# Side chains at the interface of a minibinder and RO2_1

The target is the de novo designed protein RO2_1.

Target sequence: MGSSHHHHHHSSGLVPRGSHMRLVVLIVSNDKKLIEEARKMAEKANLELITVPGSPEEAIRLAQEIAEKAPGPVKVLVLITGSADPDEKTKAKKAAEEARKWNVRVRTVTSPDEAKRWIKEFSEE

Starting binder sequence: PPREEQFERFTRWIIRTIRRVRRRRRRGRNNYRIAFRLTILSILLKYLLRIRARQGNARAVREYRRLRRRVRRLRRHQQ

Folding the sequences together gives this model.
Amino acid sequence: MGSSHHHHHHSSGLVPRGSHMRLVVLIVSNDKKLIEEARKMAEKANLELITVPGSPEEAIRLAQEIAEKAPGPVKVLVLITGSADPDEKTKAKKAAEEARKWNVRVRTVTSPDEAKRWIKEFSEE
Amino acid sequence: PPREEQFERFTRWIIRTIRRVRRRRRRGRNNYRIAFRLTILSILLKYLLRIRARQGNARAVREYRRLRRRVRRLRRHQQ
């Protein structure tokens, strides 16, 4: 058993000022119902949710730019819906691999429930 | 599903966020949160301008350039 106390136990006195992680969700979707449900979950989790136009690749590169340039610690989740042709999927996959070295997560979702699940998990990391 | 609606939602979010920043600054609120939002707004407007210019939508480009200038002014006054 490691130190069972883990004196960092509740992090009760050790949260540095200004170190709060900012959480941003970008959604690339034409699915109005999915967007609305994701927005509701994001509001419950107190995080920024932004619907962005453009291709999945473009949105992933936007997320990387946010993670690089925003002041303070930031994590970005990119949610993508809709079918993409093979070229678009390949470009998005490559962009996601390149974004991995920043705090960027990319998920393809097919339902409002799936989008809400990813947002919740993202908020609880 | 119309793509124009996505741009309209995005533009509405941007305008609302600019107004929130202005109100918070007038009340002397948290400079870190303001700086974060202004940085995000700058990045998003640059992104939107690229897309609208590619589409050849000159009216939208003019609107977003105006919003971007407003954000730039707000950023210059941020400490």

All structures and binding effects described here are computed, and none is measured.

## Step 1: Glu5→Lys, Trp13→Tyr, Leu44→Glu

In the binder's first helix, Glu5 forms a salt bridge with target Lys32, and Trp13 rests on target Ile50. Leu44, in the second helix, lies against target Ile50 and Leu62. With these mutations, the binder is predicted to bind much less avidly.

The binder shifts, Lys5 and Tyr13 find no lasting partner, and Glu44 only grazes target Ile50 and Thr51. A charge facing a hydrophobic patch is a likely cost. The starting design remains the parent sequence.

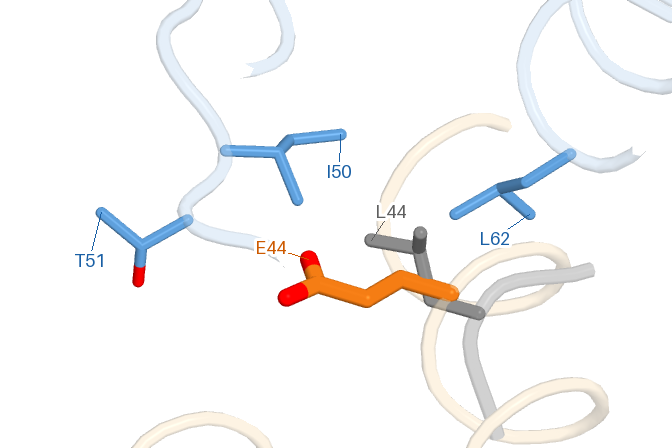
Leu44→Glu beside target Ile50, Thr51 and Leu62, with the old side chain gray, the new one orange and target residues blue. Here and below, any dashes link polar atoms that lie close in one sampled model; the text follows the consensus of the predictions, so the two can differ.

## Step 2: Gln6→Lys, Lys46→Thr

Binder Gln6, in the first helix, hydrogen-bonds to target Asn30 and the backbone of target Ser29. Binder Lys46, in the second, sits near the like charge of target Lys69. Here's my read on the prediction: probably a large loss in affinity.

Thr46 has no steady contact, and binder Arg50 pairs with target Glu65. Lys6, however, keeps neither hydrogen bond, which may outweigh any relief from repulsion.

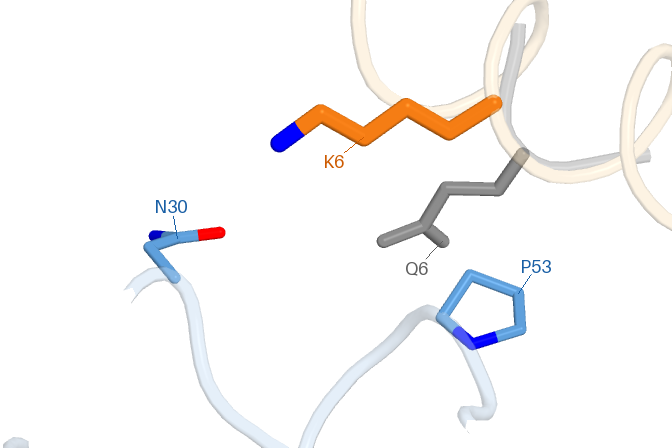
Gln6→Lys near target Asn30 and Pro53, with the old binder laid onto the new pose.

## Step 3: Phe36→Gln, Ile43→Pro

Both positions lie in the binder's second helix. Phe36 nestles among target Arg22, Ala70, Pro71 and Val74, while Ile43 meets target Glu65 and Ile66. When these mutations are applied, binding is expected to weaken sharply.

The binder can no longer be placed reliably, so its new contacts are unknown. Glutamine removes a broad nonpolar surface and proline tends to break helices; either could be responsible.

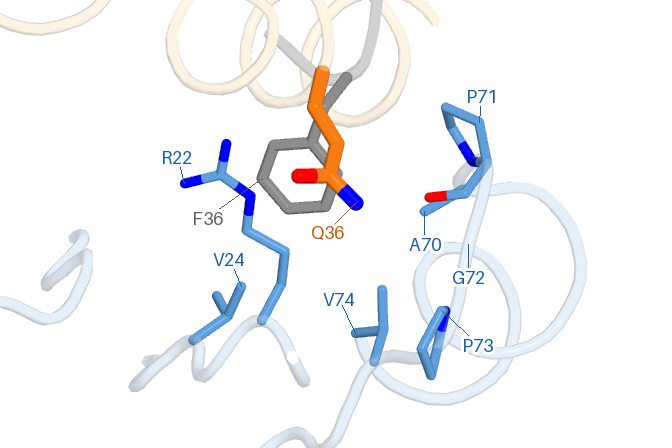
Phe36→Gln, laid onto the earlier pose, among target residues including Arg22, Ala70, Pro71 and Val74.

## Step 4: Glu5→Trp, Tyr47→Ile

Binder Glu5 pairs with target Lys32. Tyr47, in the binder's second helix, touches target Pro53, Glu58 and Leu62 and hydrogen-bonds to the Pro53 backbone. With this pair, the modelled binder may well bind far less avidly.

No dependable arrangement of the complex emerges. Isoleucine lacks tyrosine's reach and hydroxyl, and tryptophan cannot form a salt bridge, so both changes may contribute.

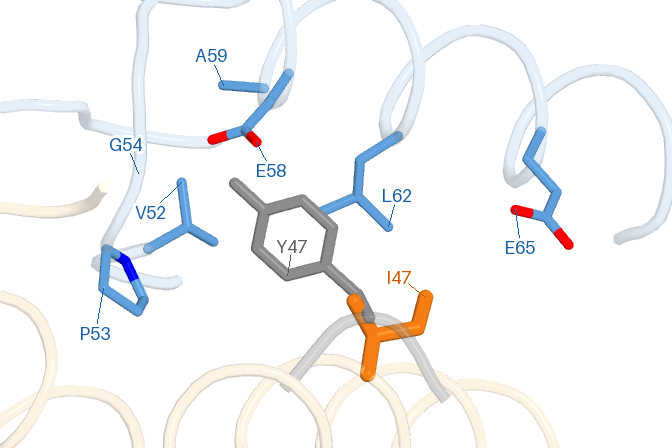
Tyr47→Ile, laid onto the earlier pose, with target residues including Pro53, Glu58 and Leu62.

## Step 5: Gln6→Phe, Thr39→Ile

Binder Gln6 hydrogen-bonds to target Ser29 and Asn30, and Thr39, in the binder's second helix, leans on target Pro71. My read on the computed result: probably a steep drop in affinity.

Phe6 still touches Asn30 and Ile39 still touches Pro71, but the hydrogen bonds are gone. This suggests that nonpolar contact alone does not satisfy the target's polar loop.

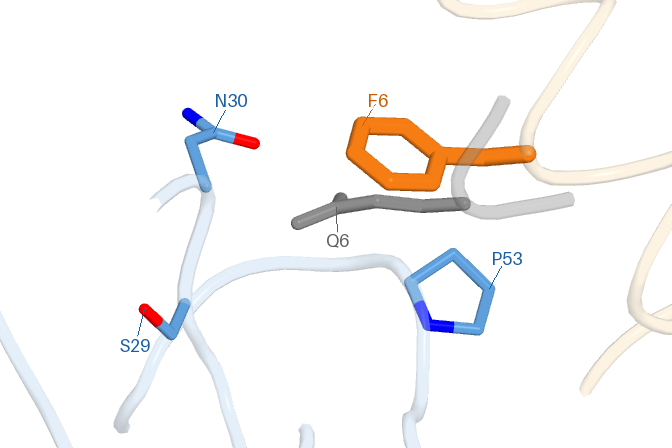
Gln6→Phe beside target Ser29, Asn30 and Pro53.

## Step 6: Phe7→Val, Phe36→Glu, Ile43→Arg

On the binder, Phe7 covers target Pro53, Phe36 fills the site around target Pro71 and Val74, and Ile43 adjoins target Glu65 and Ile66. When all three change, predicted binding should weaken greatly.

The binder's position becomes too uncertain to assign contacts. Although target Arg22 and Glu65 offer opposite charges nearby, Glu36 and Arg43 probably cannot replace the lost hydrophobic packing.

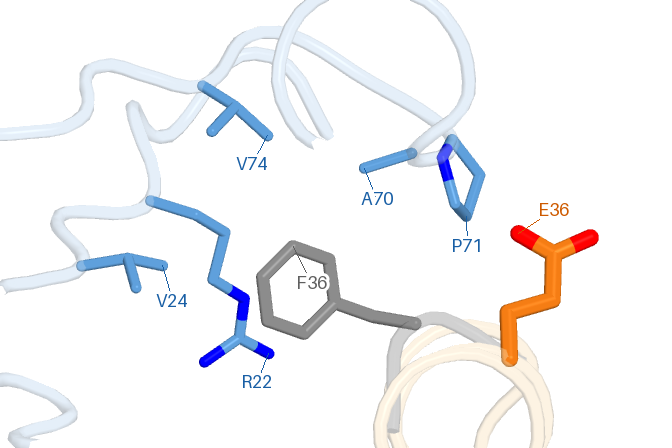
Phe36→Glu, laid onto the earlier pose, with target Arg22, Val24, Ala70, Pro71 and Val74.

## Step 7: Glu5→Ala, Gln6→Lys

These binder neighbors make polar links to target Lys32, Ser29 and Asn30. With both replaced, the binder is expected to hold the target much less avidly.

Neither new residue keeps a steady contact. The binder shifts, and its Phe7 and Phe10 leave target Pro53 as its Leu48 arrives there. The polar links may therefore help align the first helix.

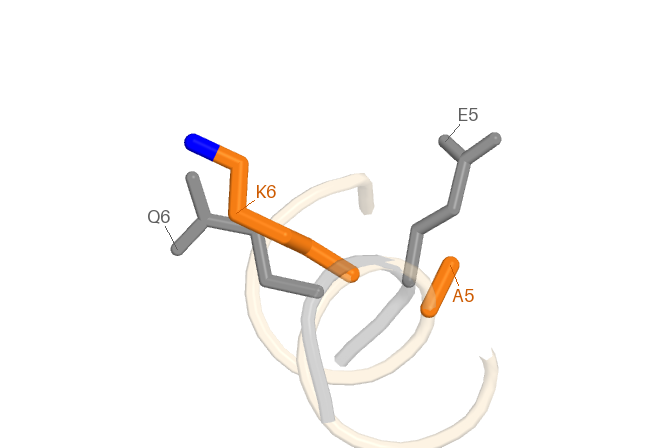
Gln6→Lys and Glu5→Ala, with the old binder laid onto the new pose and no target residue close enough to draw.

## Step 8: Arg9→Lys, Phe10→Tyr

In the binder's first helix, Arg9 brushes target Lys32, Ile35 and Thr51, while Phe10 presses against target Ile50, Val52 and Pro53. Here's my read: probably a large loss in predicted affinity.

Lys9 makes no lasting contact. Tyr10 hydrogen-bonds to the target's Thr51 backbone but leaves Ile50 and Val52. The binder moves, losing contacts through its Glu5, Trp13 and Leu44. Satisfying the added hydroxyl plausibly disturbs the surrounding fit.

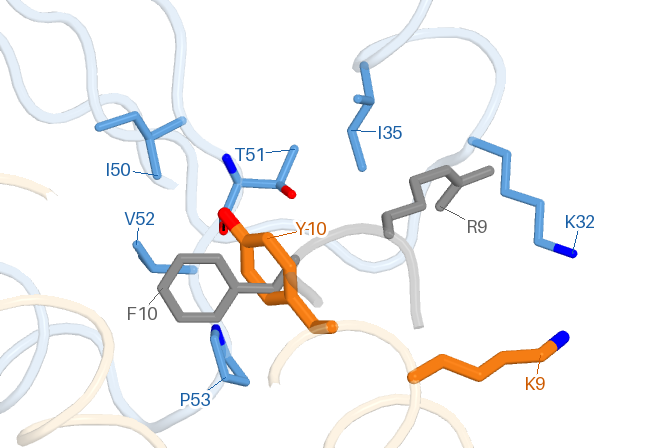
Phe10→Tyr and Arg9→Lys with target Lys32, Ile35 and Ile50 through Pro53.

## Step 9: Trp13→Tyr, Arg33→Gln

Binder Trp13 rests on target Ile50, and Arg33, in the binder's second helix, lies close to target Arg22. When these mutations are applied, binding is predicted to strengthen.

Tyr13 keeps the Ile50 contact and adds a hydrogen bond to target Glu48, while neutral Gln33 only skims Arg22. Both the new bond and reduced repulsion may help. Tyr13 also appears in step 1, which points to its companions as the problem there. This variant becomes the parent sequence.

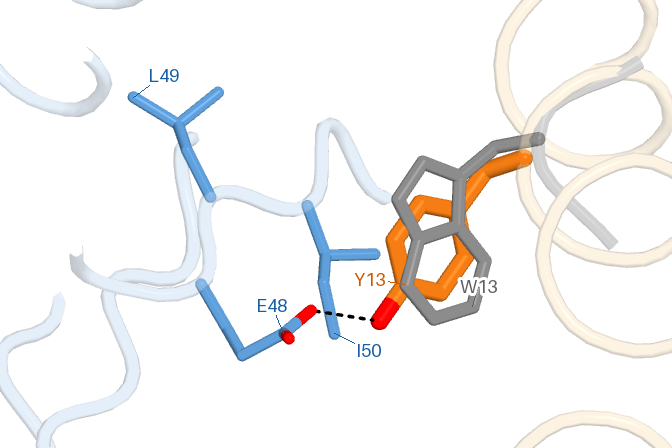
Trp13→Tyr beside target Glu48, Leu49 and Ile50.

## Step 10: Arg9→Leu, Phe10→Met, Arg20→Tyr

In the parent sequence's first helix, Arg9 sits near target Arg39, Phe10 covers target Ile50, Val52 and Pro53, and Arg20 pairs with target Glu48. With these mutations, the modelled binder may well bind more avidly.

Leu9 settles on target Thr51, Met10 keeps all three of phenylalanine's partners, and Tyr20 has no steady contact. Binder Pro2, Arg3 and Phe36 gain contacts with target Gly54, Asn30 and Val24, respectively. Less repulsion and broader packing may outweigh the lost salt bridge. All three mutations join the parent sequence.

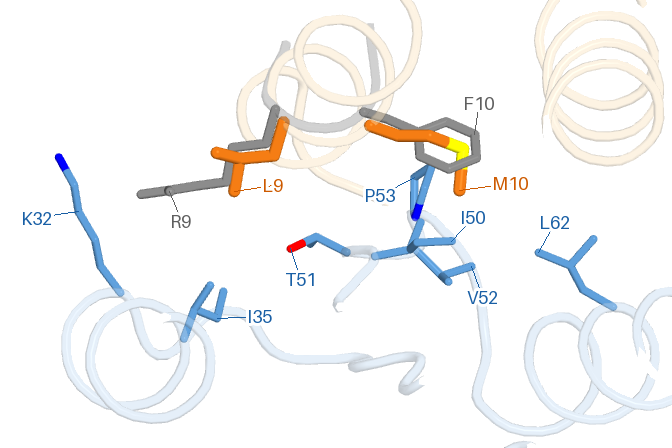
Phe10→Met and Arg9→Leu with target residues including Ile50, Thr51, Val52 and Pro53.

## Step 11: Glu5→Asp, Leu9→Asp, Lys46→Arg

Binder Glu5 now lacks a steady partner, Leu9 touches target Thr51, and Lys46 pairs with target Glu65 near target Lys69. My read on the prediction: probably no real difference in affinity.

Asp5 and Asp9 form salt bridges with target Lys32 and Arg39, and Arg46 behaves like lysine. The cost of stripping water from the charges may cancel the benefit of pairing them. The parent sequence is kept.

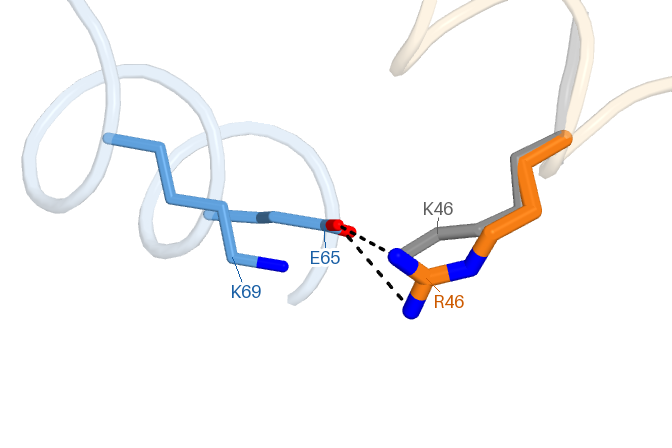
Lys46→Arg beside target Glu65 and Lys69.

## Step 12: Gln6→Arg, Tyr47→His, Leu74→Ser

Binder Gln6 and Tyr47 hydrogen-bond to the target backbone at Ser29 and Pro53, respectively. Leu74, in the binder's third helix, has no steady target contact. When these three change, computed binding should weaken markedly.

His47 keeps its backbone bond but loses target Val52. Arg6 disengages, and binder Pro2 and Arg3 lose contacts too. Losing Gln6 is again a plausible cause, though Ser74 might also unsettle the binder's fold.

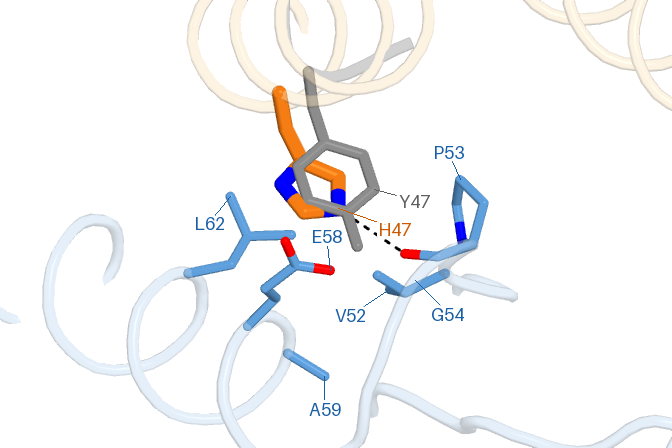
Tyr47→His with target residues including Val52, Pro53, Glu58 and Leu62.

## Step 13: Phe7→Pro, Leu44→Pro, Tyr47→Met

Binder Phe7 touches target Pro53, Leu44 meets target Ile50 and Leu62, and Tyr47 spans target Val52, Pro53, Glu58 and Leu62. With these mutations, the binder is predicted to bind far less avidly.

Pro7 retains its contact, but Pro44 loses Ile50, and Met47 loses Leu62 and the backbone hydrogen bond. A proline in each contacting helix probably adds strain.

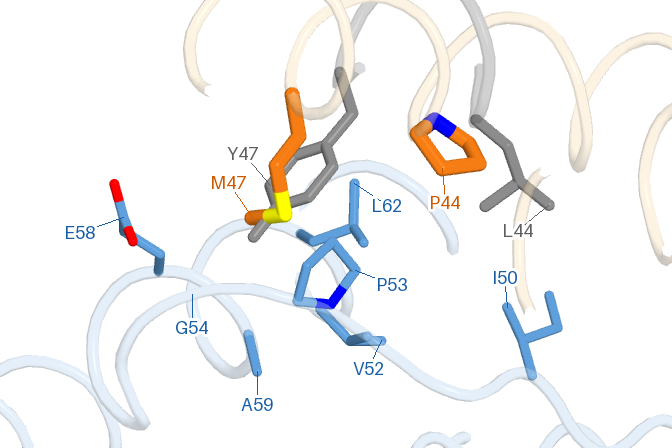
Tyr47→Met and Leu44→Pro with target residues including Ile50, Pro53 and Leu62.

## Step 14: Leu9→Met, Ala35→Leu, Ile51→Leu

Binder Leu9 lies on target Thr51, while Ala35 and Ile51, in the second helix, just reach target Pro71 and Pro53, respectively. Here's my read: probably little change in predicted affinity.

Met9 adds target Ile35 and both new leucines settle against their prolines, while binder Phe36 loses target Val24. The extra contacts bring no evident benefit, for reasons they do not reveal. The parent sequence stays.

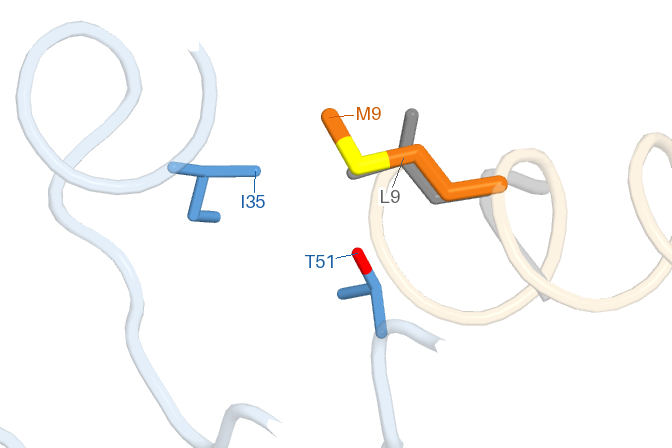
Leu9→Met beside target Ile35 and Thr51.

## Step 15: Tyr13→Leu, Leu44→Ile, Tyr47→Trp

Binder Tyr13 hydrogen-bonds to target Glu48, Leu44 touches target Ile50 and Leu62, and Tyr47 bonds to the target's Pro53 backbone. When these mutations are applied, binding is expected to weaken substantially.

Ile44 and Trp47 keep their predecessors' packing partners, but Leu13 loses touch and both tyrosine hydrogen bonds vanish. Hydrophobic bulk alone seems a poor substitute for the two tyrosines.

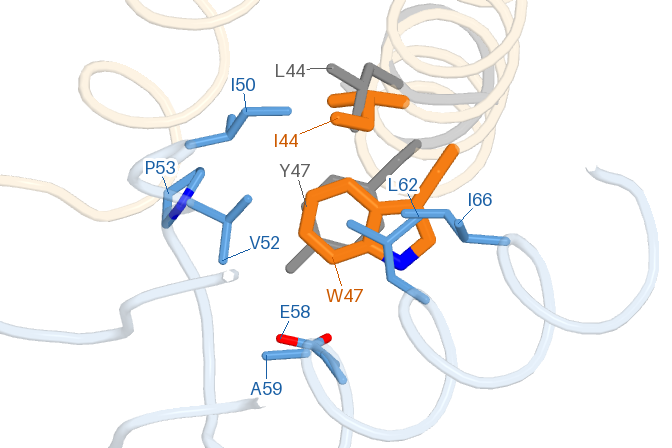
Tyr47→Trp and Leu44→Ile with target residues including Ile50, Pro53, Glu58 and Leu62.

## Step 16: Arg37→Val, Ile40→Asn, Tyr47→Trp

Along the binder's second helix, Arg37 pairs with target Glu48, Ile40 rests on target Ile66, and Tyr47 bonds to target Pro53. With these changes, the modelled binder may well bind much less avidly.

Val37 and Asn40 make only glancing contact, and Trp47 again lacks the backbone bond. A salt bridge, a hydrophobic contact and a hydrogen bond disappear together, and any of them could matter.

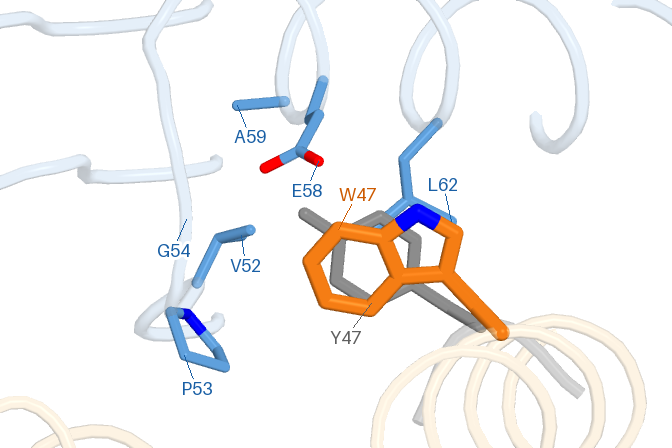
Tyr47→Trp with target residues including Val52, Pro53, Glu58 and Leu62.

## Step 17: Arg3→Ser, Met10→Leu, Leu44→Met

Arg3, in the binder's opening loop, touches target Asn30. Binder Met10 covers target Ile50, Val52 and Pro53, and Leu44 meets target Ile50 and Leu62. My read on the computed affinity: probably no real difference.

Ser3 has no steady partner, Leu10 keeps only Pro53, and Met44 keeps only Ile50. New contacts from binder Thr39 and Ile43 to target Lys69 may compensate, and positions 10 and 44 remain hydrophobic. The parent sequence is unchanged.

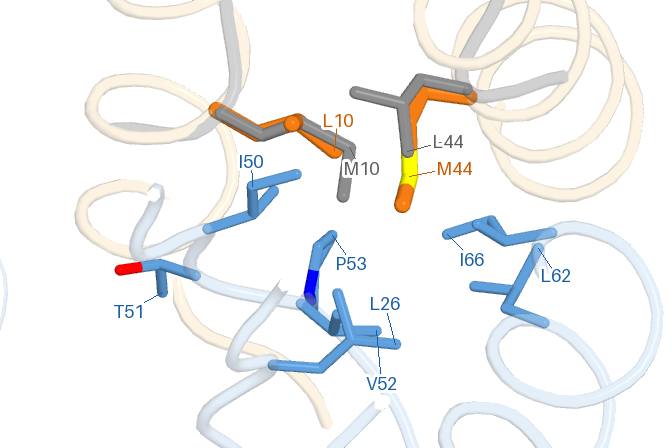
Met10→Leu and Leu44→Met with target residues including Ile50, Val52, Pro53 and Leu62.

## The final design and the target's preferences

The best design comes from step 10 and carries Arg9→Leu, Phe10→Met, Trp13→Tyr, Arg20→Tyr and Arg33→Gln. It is predicted to bind far better than the starting design, with a confidently modelled interface.

Final binder sequence: PPREEQFELMTRYIIRTIRYVRRRRRRGRNNYQIAFRLTILSILLKYLLRIRARQGNARAVREYRRLRRRVRRLRRHQQ

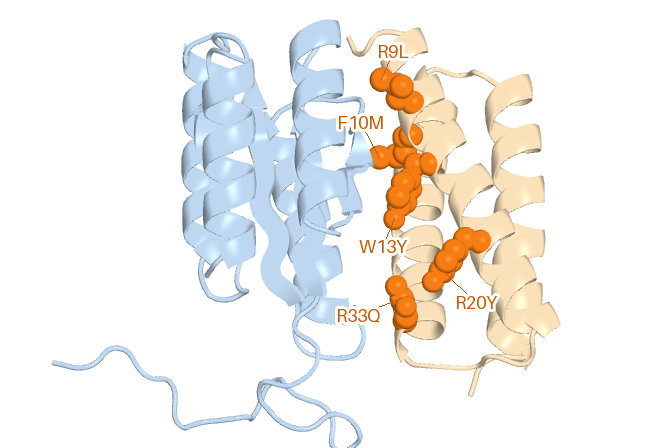
The whole final complex, with the target pale blue, the binder pale orange and side chains that differ from the start as orange spheres.

Because every step combines mutations, each position's role is an inference. The predictions favor a hydrophobic face on two binder helices. Positions 7, 10 and 44 cover target Ile50, Val52, Pro53 and Leu62, while Ile40 and Ile43 meet target Ile66, and Phe36 fills the site by target Pro71 and Val74. Binder position 10 accepts phenylalanine, methionine or leucine, and position 44 accepts leucine or methionine.

Around that face, the predictions favor specific polar partners: binder Gln6 and Tyr47 for the target backbone, and binder Tyr13 and Arg37 for target Glu48. Every variant that replaces Gln6 or Tyr47 is predicted to bind far worse. Binder positions 9 and 33, each near a target arginine, appear to do better without a positive charge, and position 9 tolerates leucine, methionine or aspartate.

The predictions disfavor prolines within the contacting helices, charged or polar replacements on the hydrophobic face, and substitutions that keep packing while giving up the backbone hydrogen bonds.